# Mutants of a nanobody modelled against a Caudoviricetes endonuclease

Target, a Caudoviricetes endonuclease: MLELIQDARNREPNCALYLYYIPRESLYYIADHHLKVKMPDGSWKEHLRYIDCFNPSNTYARSLDMFKVDRWQVLTASEAREFYETGNLPL

Starting nanobody (numbered sequentially): QVQLQESGGGLVQPGGSLRLSCAASGSSVSSNIAGWYRQAPGKQREPVAISKKGGGASYAEPVKGRFTISRDNAQNKVYLQMNSLKPEDTAVYYCWLLLFETAEQSWGQGTQVTVSS

The predicted pose of the binder on its target:
């Protein structure tokens, strides 16, 4: 996940980043990617906080290691806008 | 600087119709996610309708089939057509824009919709 985030930042610096969940074709914006959450075992894990672009009342958080990279993509702002405008992704 | 100005709210009887309008400046509604939220007294603000380019939209379950969001890209406006209005639709309605470049949200000041017999 961190590699995908860094790769997207390199493609389009200084813009917002987005998550795309392939199975549902759902789009989220990344609100925070350096969020540390204390786990029940006492360890600290880095999480993404992300928000559904089409239902922003809901905020989600997931640890970076829980993202299955074959099901999730990280998009630049331009790529997310293209998906919104056309329904197409640059896959 | 993005500015959103709603109009078209008012008092209407149950079963009636209203059309809300939102004039945007400082950014394009055609290149960003546009929508309508509402807030009833004592409740949290909730999404009502969010438009997608290509004619798609997402609607809150209570308004499906009764409300229609649309855009006029040439005038940079967003509309909400509200039909078969019910007392539970009484709320302040807010125009909303999510900017893709920054993920920043922009809000109008709101327009009151009151549905009562």
């Amino acid at each position: 996940m961190l590699e995908l985030i860094q790769d997207a930042r390199n493609r389009e610096p200084n813009c917002a980043l987005y998550l795309y969940y392939i199975p549902r074709e759902s789009l989220y914006y990344i609100a925070d990617h350096h969020l540390k959450v204390k786990m029940p075992d006492g360890s600290w894990k880095e999480h993404l906080r992300y928000i559904d672009c089409f239902n922003p009342s809901n905020t989600y958080a997931r640890s970076l290691d829980m993202f299955k990279v074959d099901r999730w993509q990280v998009l630049t702002a331009s790529e997310a806008r293209e998906f919104y405008e056309t329904g197409n992704l640059p896959l | 600087q993005v500015q959103l100005q709603e109009s078209g709210g008012g008092l209407v009887q149950p079963g009636g119709s209203l059309r809300l309008s939102c004039a945007a400046s400082g950014s394009s509604v055609s290149s960003n996610i546009a929508g309508w939220y509402r807030q009833a007294p004592g409740k949290q603000r909730e999404p009502v309708a969010i438009s997608k380019k290509g004619g798609g939209a997402s609607y809150a379950e209570p308004v499906k089939g009764r409300f229609t969001i649309s855009r006029d890209n040439a005038q940079n406006k967003v509309y909400l057509q509200m039909n078969s209005l019910k007392p539970e639709d009484t709320a302040v309605y807010y125009c909303w824009l999510l900017l893709f470049e920054t993920a920043e949200q922009s809000w109008g000041q709101g327009t009151q919709v009151t549905v009562s017999s």

All structures and effects are computational predictions, and none was confirmed by experiment.

## Ser51Phe

Ser51Phe probably made a better binder, by prediction, and this mutant became the parent. In CDR2, a hydrogen bond to target Tyr84 gave way to packing against it, suggesting that this helical tyrosine suited an aromatic neighbor.

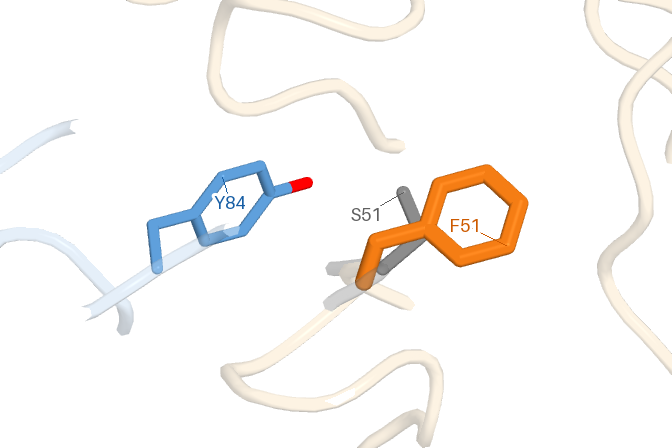
Ser51Phe beside Tyr84, with the old side chain gray, the new one orange and target residues blue. In every panel, a dashed line is a polar contact in that particular model; the description keeps to bonds found in a majority of the models.

## Phe100Tyr

The Phe100Tyr mutant was predicted to fall far below the parent. This CDR3 residue kept its backbone hydrogen bond to target Tyr18 and its packing on Tyr18, Ala80, Arg81 and Tyr84, while binder Ser31 lost its bond to target Glu85. The contacts hardly explained so large a drop; the added hydroxyl may have been poorly accommodated.

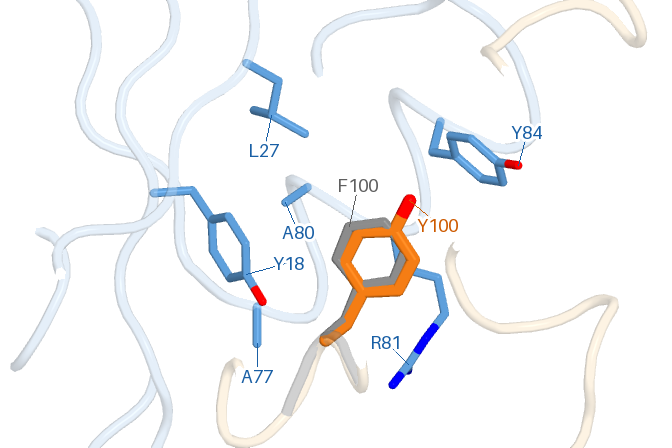
Phe100Tyr among target Tyr18, Ala80, Arg81 and Tyr84.

## Phe100Trp/Gln105Thr

Bearing Phe100Trp/Gln105Thr, the nanobody was expected to bind less strongly than the parent. The larger ring additionally reached target Leu27, but CDR3 position 105 lost its hydrogen bond to target Tyr29, and binder Ser31 its backbone bond to target Arg81. Either mutation could have been responsible.

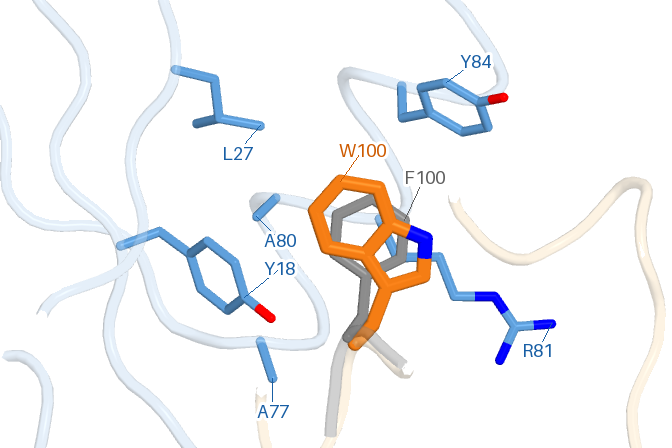
Phe100Trp among target Tyr18, Leu27, Arg81 and Tyr84.

## Ser31Lys

Predicted affinity after Ser31Lys was essentially unchanged, and the parent was retained. This CDR1 position kept its backbone hydrogen bond to target Arg81 but lost the bond to Glu85, which therefore appeared dispensable.

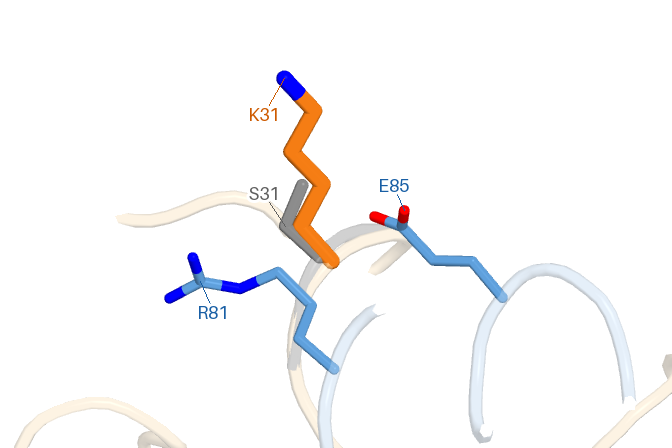
Ser31Lys near target Arg81 and Glu85.

## Ile50Val/Leu98Met/Phe100Ala/Ala103Trp

Computationally, Ile50Val/Leu98Met/Phe100Ala/Ala103Trp bound far less favorably than the parent. It could not be placed reliably on the target, so its contacts were unknown. The original residues had packed on target Phe54 (Ile50), Tyr29 (Leu98, Ala103), Cys53 (Leu98) and the site around Tyr18 (Phe100). Removing the phenyl ring and crowding position 103 were both plausible causes.

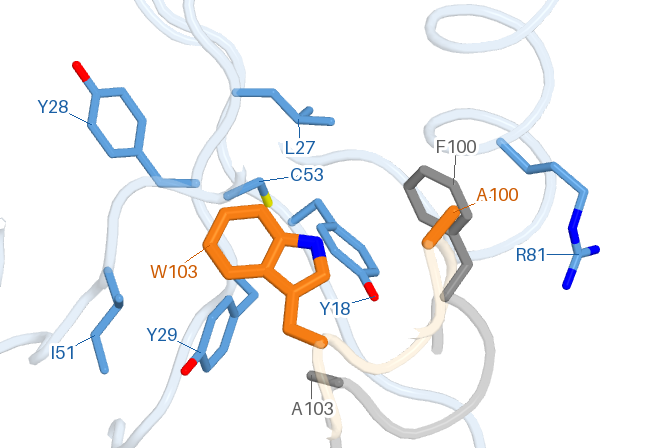
Ala103Trp and Phe100Ala laid onto the parent's pose, near target Tyr18, Tyr29 and Arg81.

## Leu99Asp/Glu101Asp

Modelling Leu99Asp/Glu101Asp suggested better binding, and both CDR3 mutations were carried forward. Asp101 kept the glutamate's contacts with target Cys15 and Ala16 and added a salt bridge to Arg81, which Asp99 only grazed. Binder Asn32 also gained a hydrogen bond to Arg81, and Phe100 reached target Leu27. Short acidic side chains seemed to complement the arginine, although neither was introduced alone.

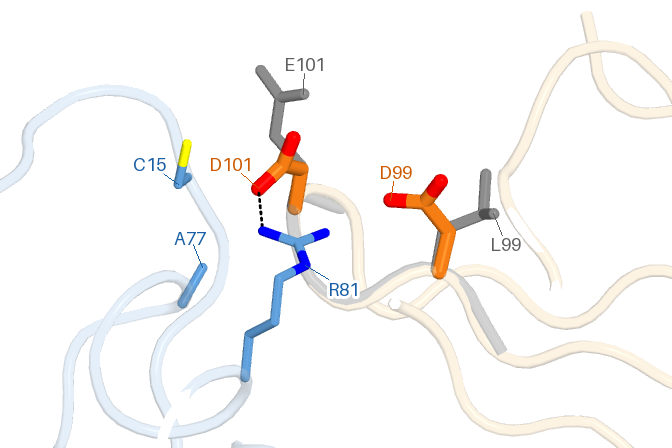
Glu101Asp and Leu99Asp near target Cys15, Ala77 and Arg81.

## Ser31Ala/Asn32His

Ser31Ala/Asn32His probably made a much worse binder than the parent, by prediction. The CDR1 pair lost its hydrogen bonds to target Arg81, Tyr84 and Glu85, and binder Asp101 lost its salt bridge. Since position 31 had tolerated lysine, the bulkier His32 was the likelier cause.

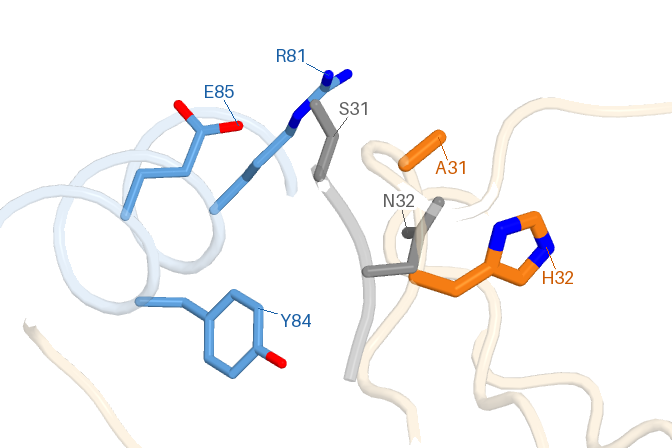
Ser31Ala and Asn32His beside target Arg81, Tyr84 and Glu85.

## Lys53Gly/Asp99Leu/Ala103Gly/Gln105Glu

The Lys53Gly/Asp99Leu/Ala103Gly/Gln105Glu mutant was predicted to underperform the parent. In CDR2, Lys53 had formed a salt bridge with target Glu25 and lain against Phe83, Tyr84 and Gly87; glycine offered neither charge nor reach. Leu99 no longer brushed target Arg81, Gly103 only skimmed Tyr29, and Glu105 made no stable contact. These losses could not be weighed separately.

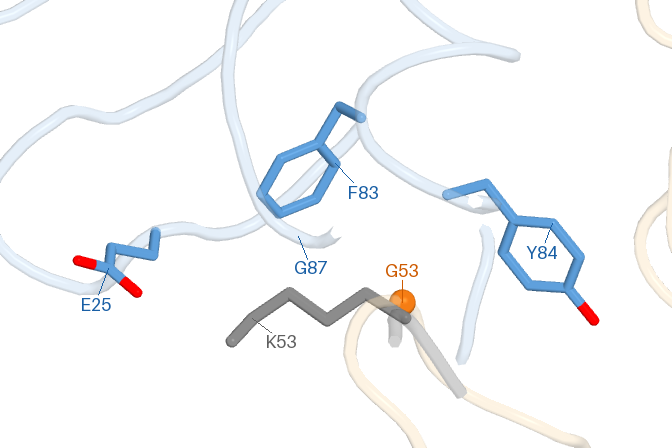
Lys53Gly near target Glu25, Phe83, Tyr84 and Gly87.

## Asn32Asp/Phe100Leu

Bearing Asn32Asp/Phe100Leu, the nanobody was expected to bind far less strongly than the parent. Asp32 formed a salt bridge with target Arg81 but lost the backbone bond to Tyr84, while the smaller Leu100 no longer reached target Leu27. A new charge pair evidently did not compensate for the poorer fit.

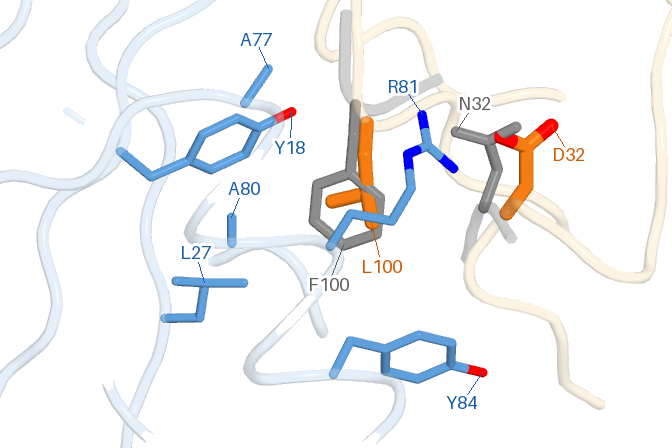
Phe100Leu and Asn32Asp among target Tyr18, Leu27, Arg81 and Tyr84.

## Ile33Trp/Gln105Phe

Predicted affinity after Ile33Trp/Gln105Phe was greatly reduced from the parent's. Trp33 in CDR1 added target Leu27 to the isoleucine's partners, Cys53, Phe54 and Tyr84, and Phe105 packed on target Tyr29, Cys53 and Pro56. However, binder Lys52 and Trp96 lost their packing on target Phe54 and Pro56, respectively, so the added bulk may have displaced neighbors.

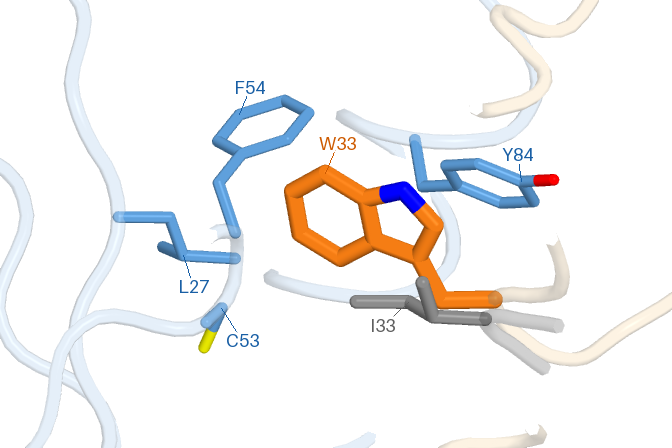
Ile33Trp among target Leu27, Cys53, Phe54 and Tyr84.

## Ser31Gly

Computationally, Ser31Gly bound comparably to the parent and was not adopted here. As with lysine, the backbone bond to target Arg81 survived and the Glu85 bond disappeared, implying that the main chain mattered more than the side chain.

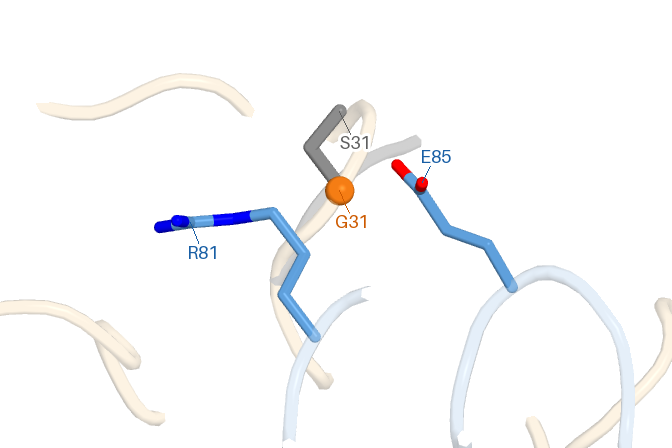
Ser31Gly near target Arg81 and Glu85.

## Gln105Phe

Modelling Gln105Phe alone suggested poorer binding than the parent's. The ring kept contact with target Pro56 but could not replace the hydrogen bond to Tyr29. Framework Tyr37 of the binder gained contacts with target Asn55 and Pro56, apparently too little to compensate.

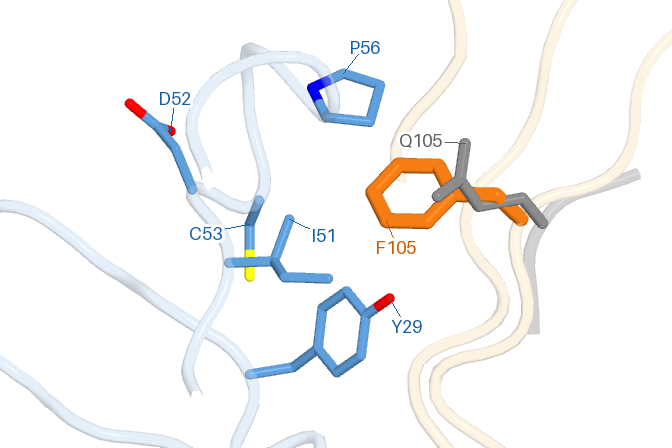
Gln105Phe near target Tyr29, Ile51, Cys53 and Pro56.

## Phe51Ser

The reversion Phe51Ser probably made a much worse binder than the parent, by prediction. Ser51 formed a backbone hydrogen bond to target Tyr84, but the nanobody shifted, and its Ser31 and Asn32 lost their bonds to target Arg81. Although Phe51 only lightly touched target Phe54 and Tyr84 in the parent, it may have steadied the binding orientation.

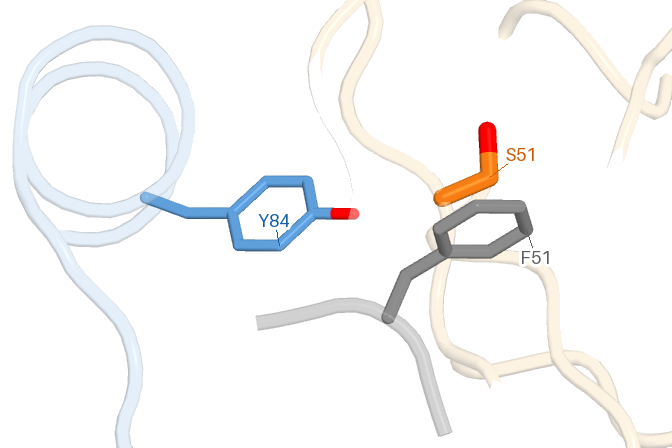
Phe51Ser beside target Tyr84.

## Asp99Trp

The Asp99Trp mutant was predicted to underperform the parent. Tryptophan merely brushed target Tyr18, while binder Asn32, Phe100 and Asp101 lost contacts with target Arg81, Leu27 and Cys15, respectively. The Asn32 bond had also been absent with Leu99, suggesting that aspartate helped organize this region indirectly.

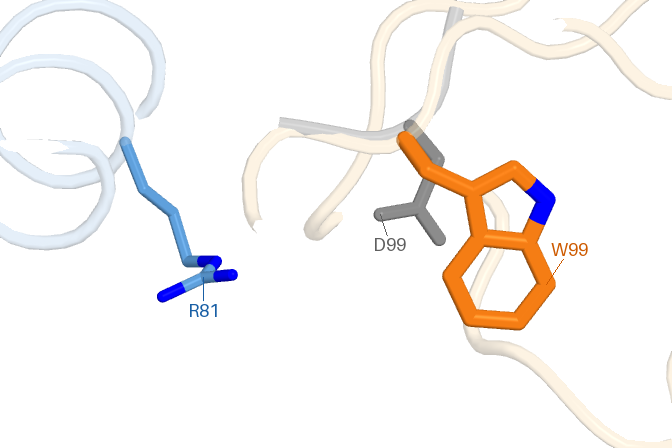
Asp99Trp near target Arg81.

## Ser31Gly/Lys52Ser/Ala103Gly/Gln105Phe

Bearing Ser31Gly/Lys52Ser/Ala103Gly/Gln105Phe, the nanobody was expected to bind more strongly, and it became the parent. Phe105 now packed on target Tyr29, Ile51, Cys53 and Pro56, and binder Tyr37 engaged target Asn55, Pro56 and Ser57. Gly31 kept its backbone bond, while Ser52 and Gly103 gave up packing on target Phe54 and Tyr29, respectively. Because Gln105Phe alone had been unfavorable, smaller residues at 103 or 52 may have let the ring settle, although neither was isolated.

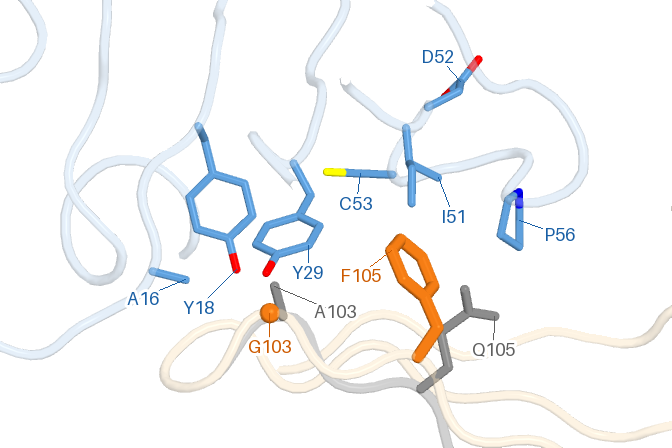
Gln105Phe and Ala103Gly near target Tyr29, Ile51, Cys53 and Pro56.

## Ile33Tyr/Lys53Thr/Gly54Tyr/Trp96Phe

Predicted affinity after Ile33Tyr/Lys53Thr/Gly54Tyr/Trp96Phe was far below the parent's. Tyr33 kept the isoleucine's partners, and Tyr54 gained a hydrogen bond to target Glu25 and packing on Thr86 and Gly87. However, Thr53 lost the Glu25 salt bridge, and Phe96 in CDR3 lost the tryptophan's hold on target Phe54 and Pro56. These losses presumably outweighed the gains.

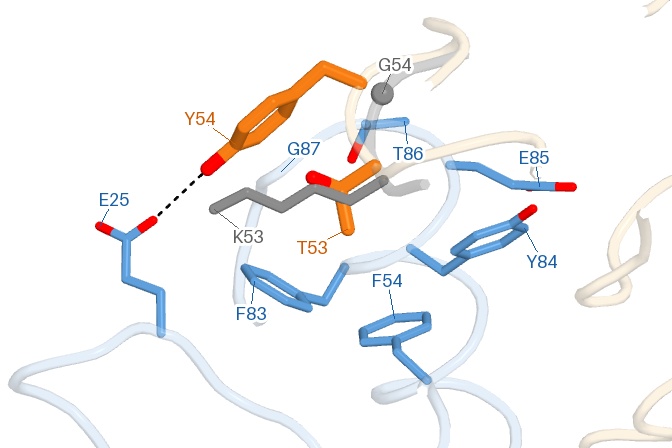
Gly54Tyr and Lys53Thr near target Glu25, Tyr84, Thr86 and Gly87.

## Ser52Ala

Computationally, Ser52Ala bound comparably to the parent, which was retained. Both small CDR2 residues only grazed the target around Tyr84, so the hydroxyl appeared unimportant.

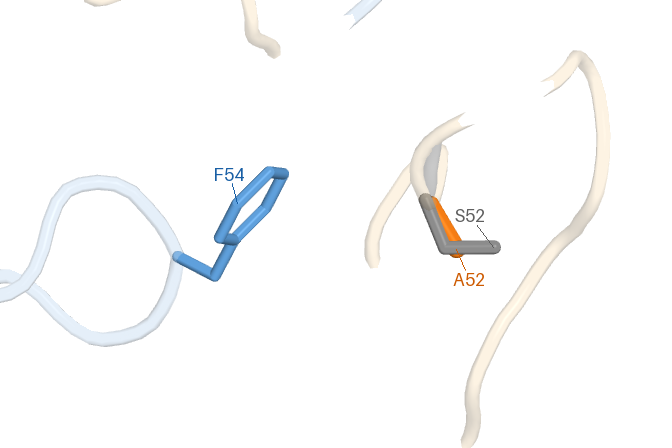
Ser52Ala near target Phe54.

## Gly103Pro

Modelling Gly103Pro suggested poorer binding than the parent's. Proline packed on target Ala16, Tyr18 and Tyr29 and made a backbone hydrogen bond to Tyr29, but binder Asp101 lost its backbone bond to Ala16 and Phe105 its packing on Tyr29. The rigid ring probably disturbed the path of CDR3.

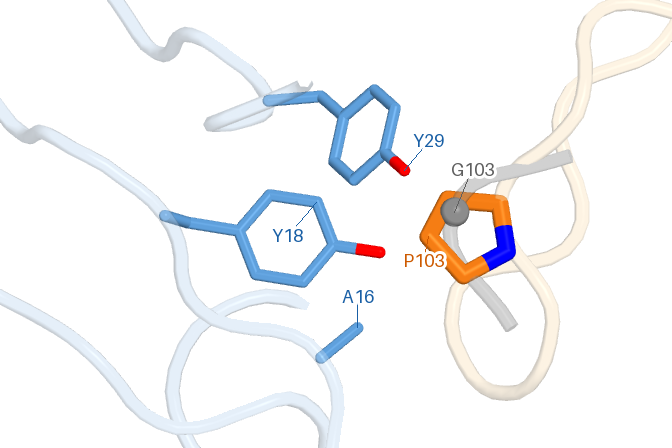
Gly103Pro beside target Ala16, Tyr18 and Tyr29.

## Final design

The best design carried Ser31Gly/Ser51Phe/Lys52Ser/Leu99Asp/Glu101Asp/Ala103Gly/Gln105Phe. It was predicted to bind far better than the starting nanobody, through a confidently modelled interface.

Final sequence: QVQLQESGGGLVQPGGSLRLSCAASGSSVSGNIAGWYRQAPGKQREPVAIFSKGGGASYAEPVKGRFTISRDNAQNKVYLQMNSLKPEDTAVYYCWLLDFDTGEFSWGQGTQVTVSS

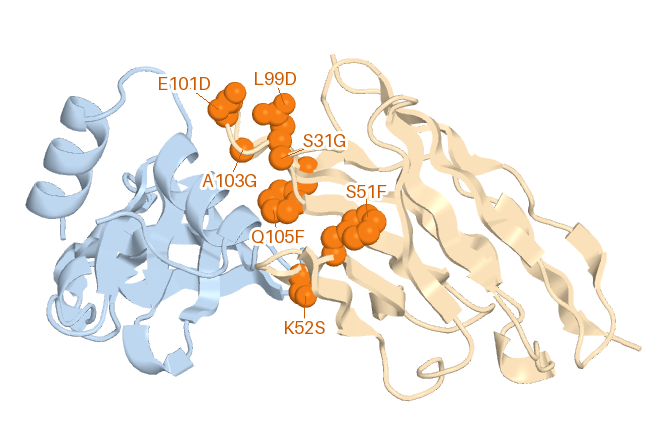
The final complex, with the target pale blue, the binder pale orange and side chains differing from the start as orange spheres.

## What the predictions favored

Against the target helix bearing Arg81 and Tyr84, the predictions favored binder Phe100, packed between that helix and target Tyr18 and Leu27, and Phe51 beside Tyr84. Asn32 and Asp101 supplied polar partners for Arg81, supported by Asp99, while the long, basic Lys53 paired with target Glu25.

Against the target loop from Cys53 to Ser57, they favored hydrophobic packing from binder Ile33, Ile50, Trp96, Leu98 and Phe105, with hydrogen bonds from Tyr37. Phe105 was favorable only alongside other mutations, including small residues at 52 and 103. Position 31 was permissive, and 52 accepted serine or alanine.

The predictions argued against Tyr100, Ser51, Trp99 and Pro103, each unfavorable alone. In combined mutants, they also disfavored other replacements of Phe100, changes to Asn32, large rings at 33 and loss of Lys53. Added contacts were generally unrewarded when they displaced existing ones.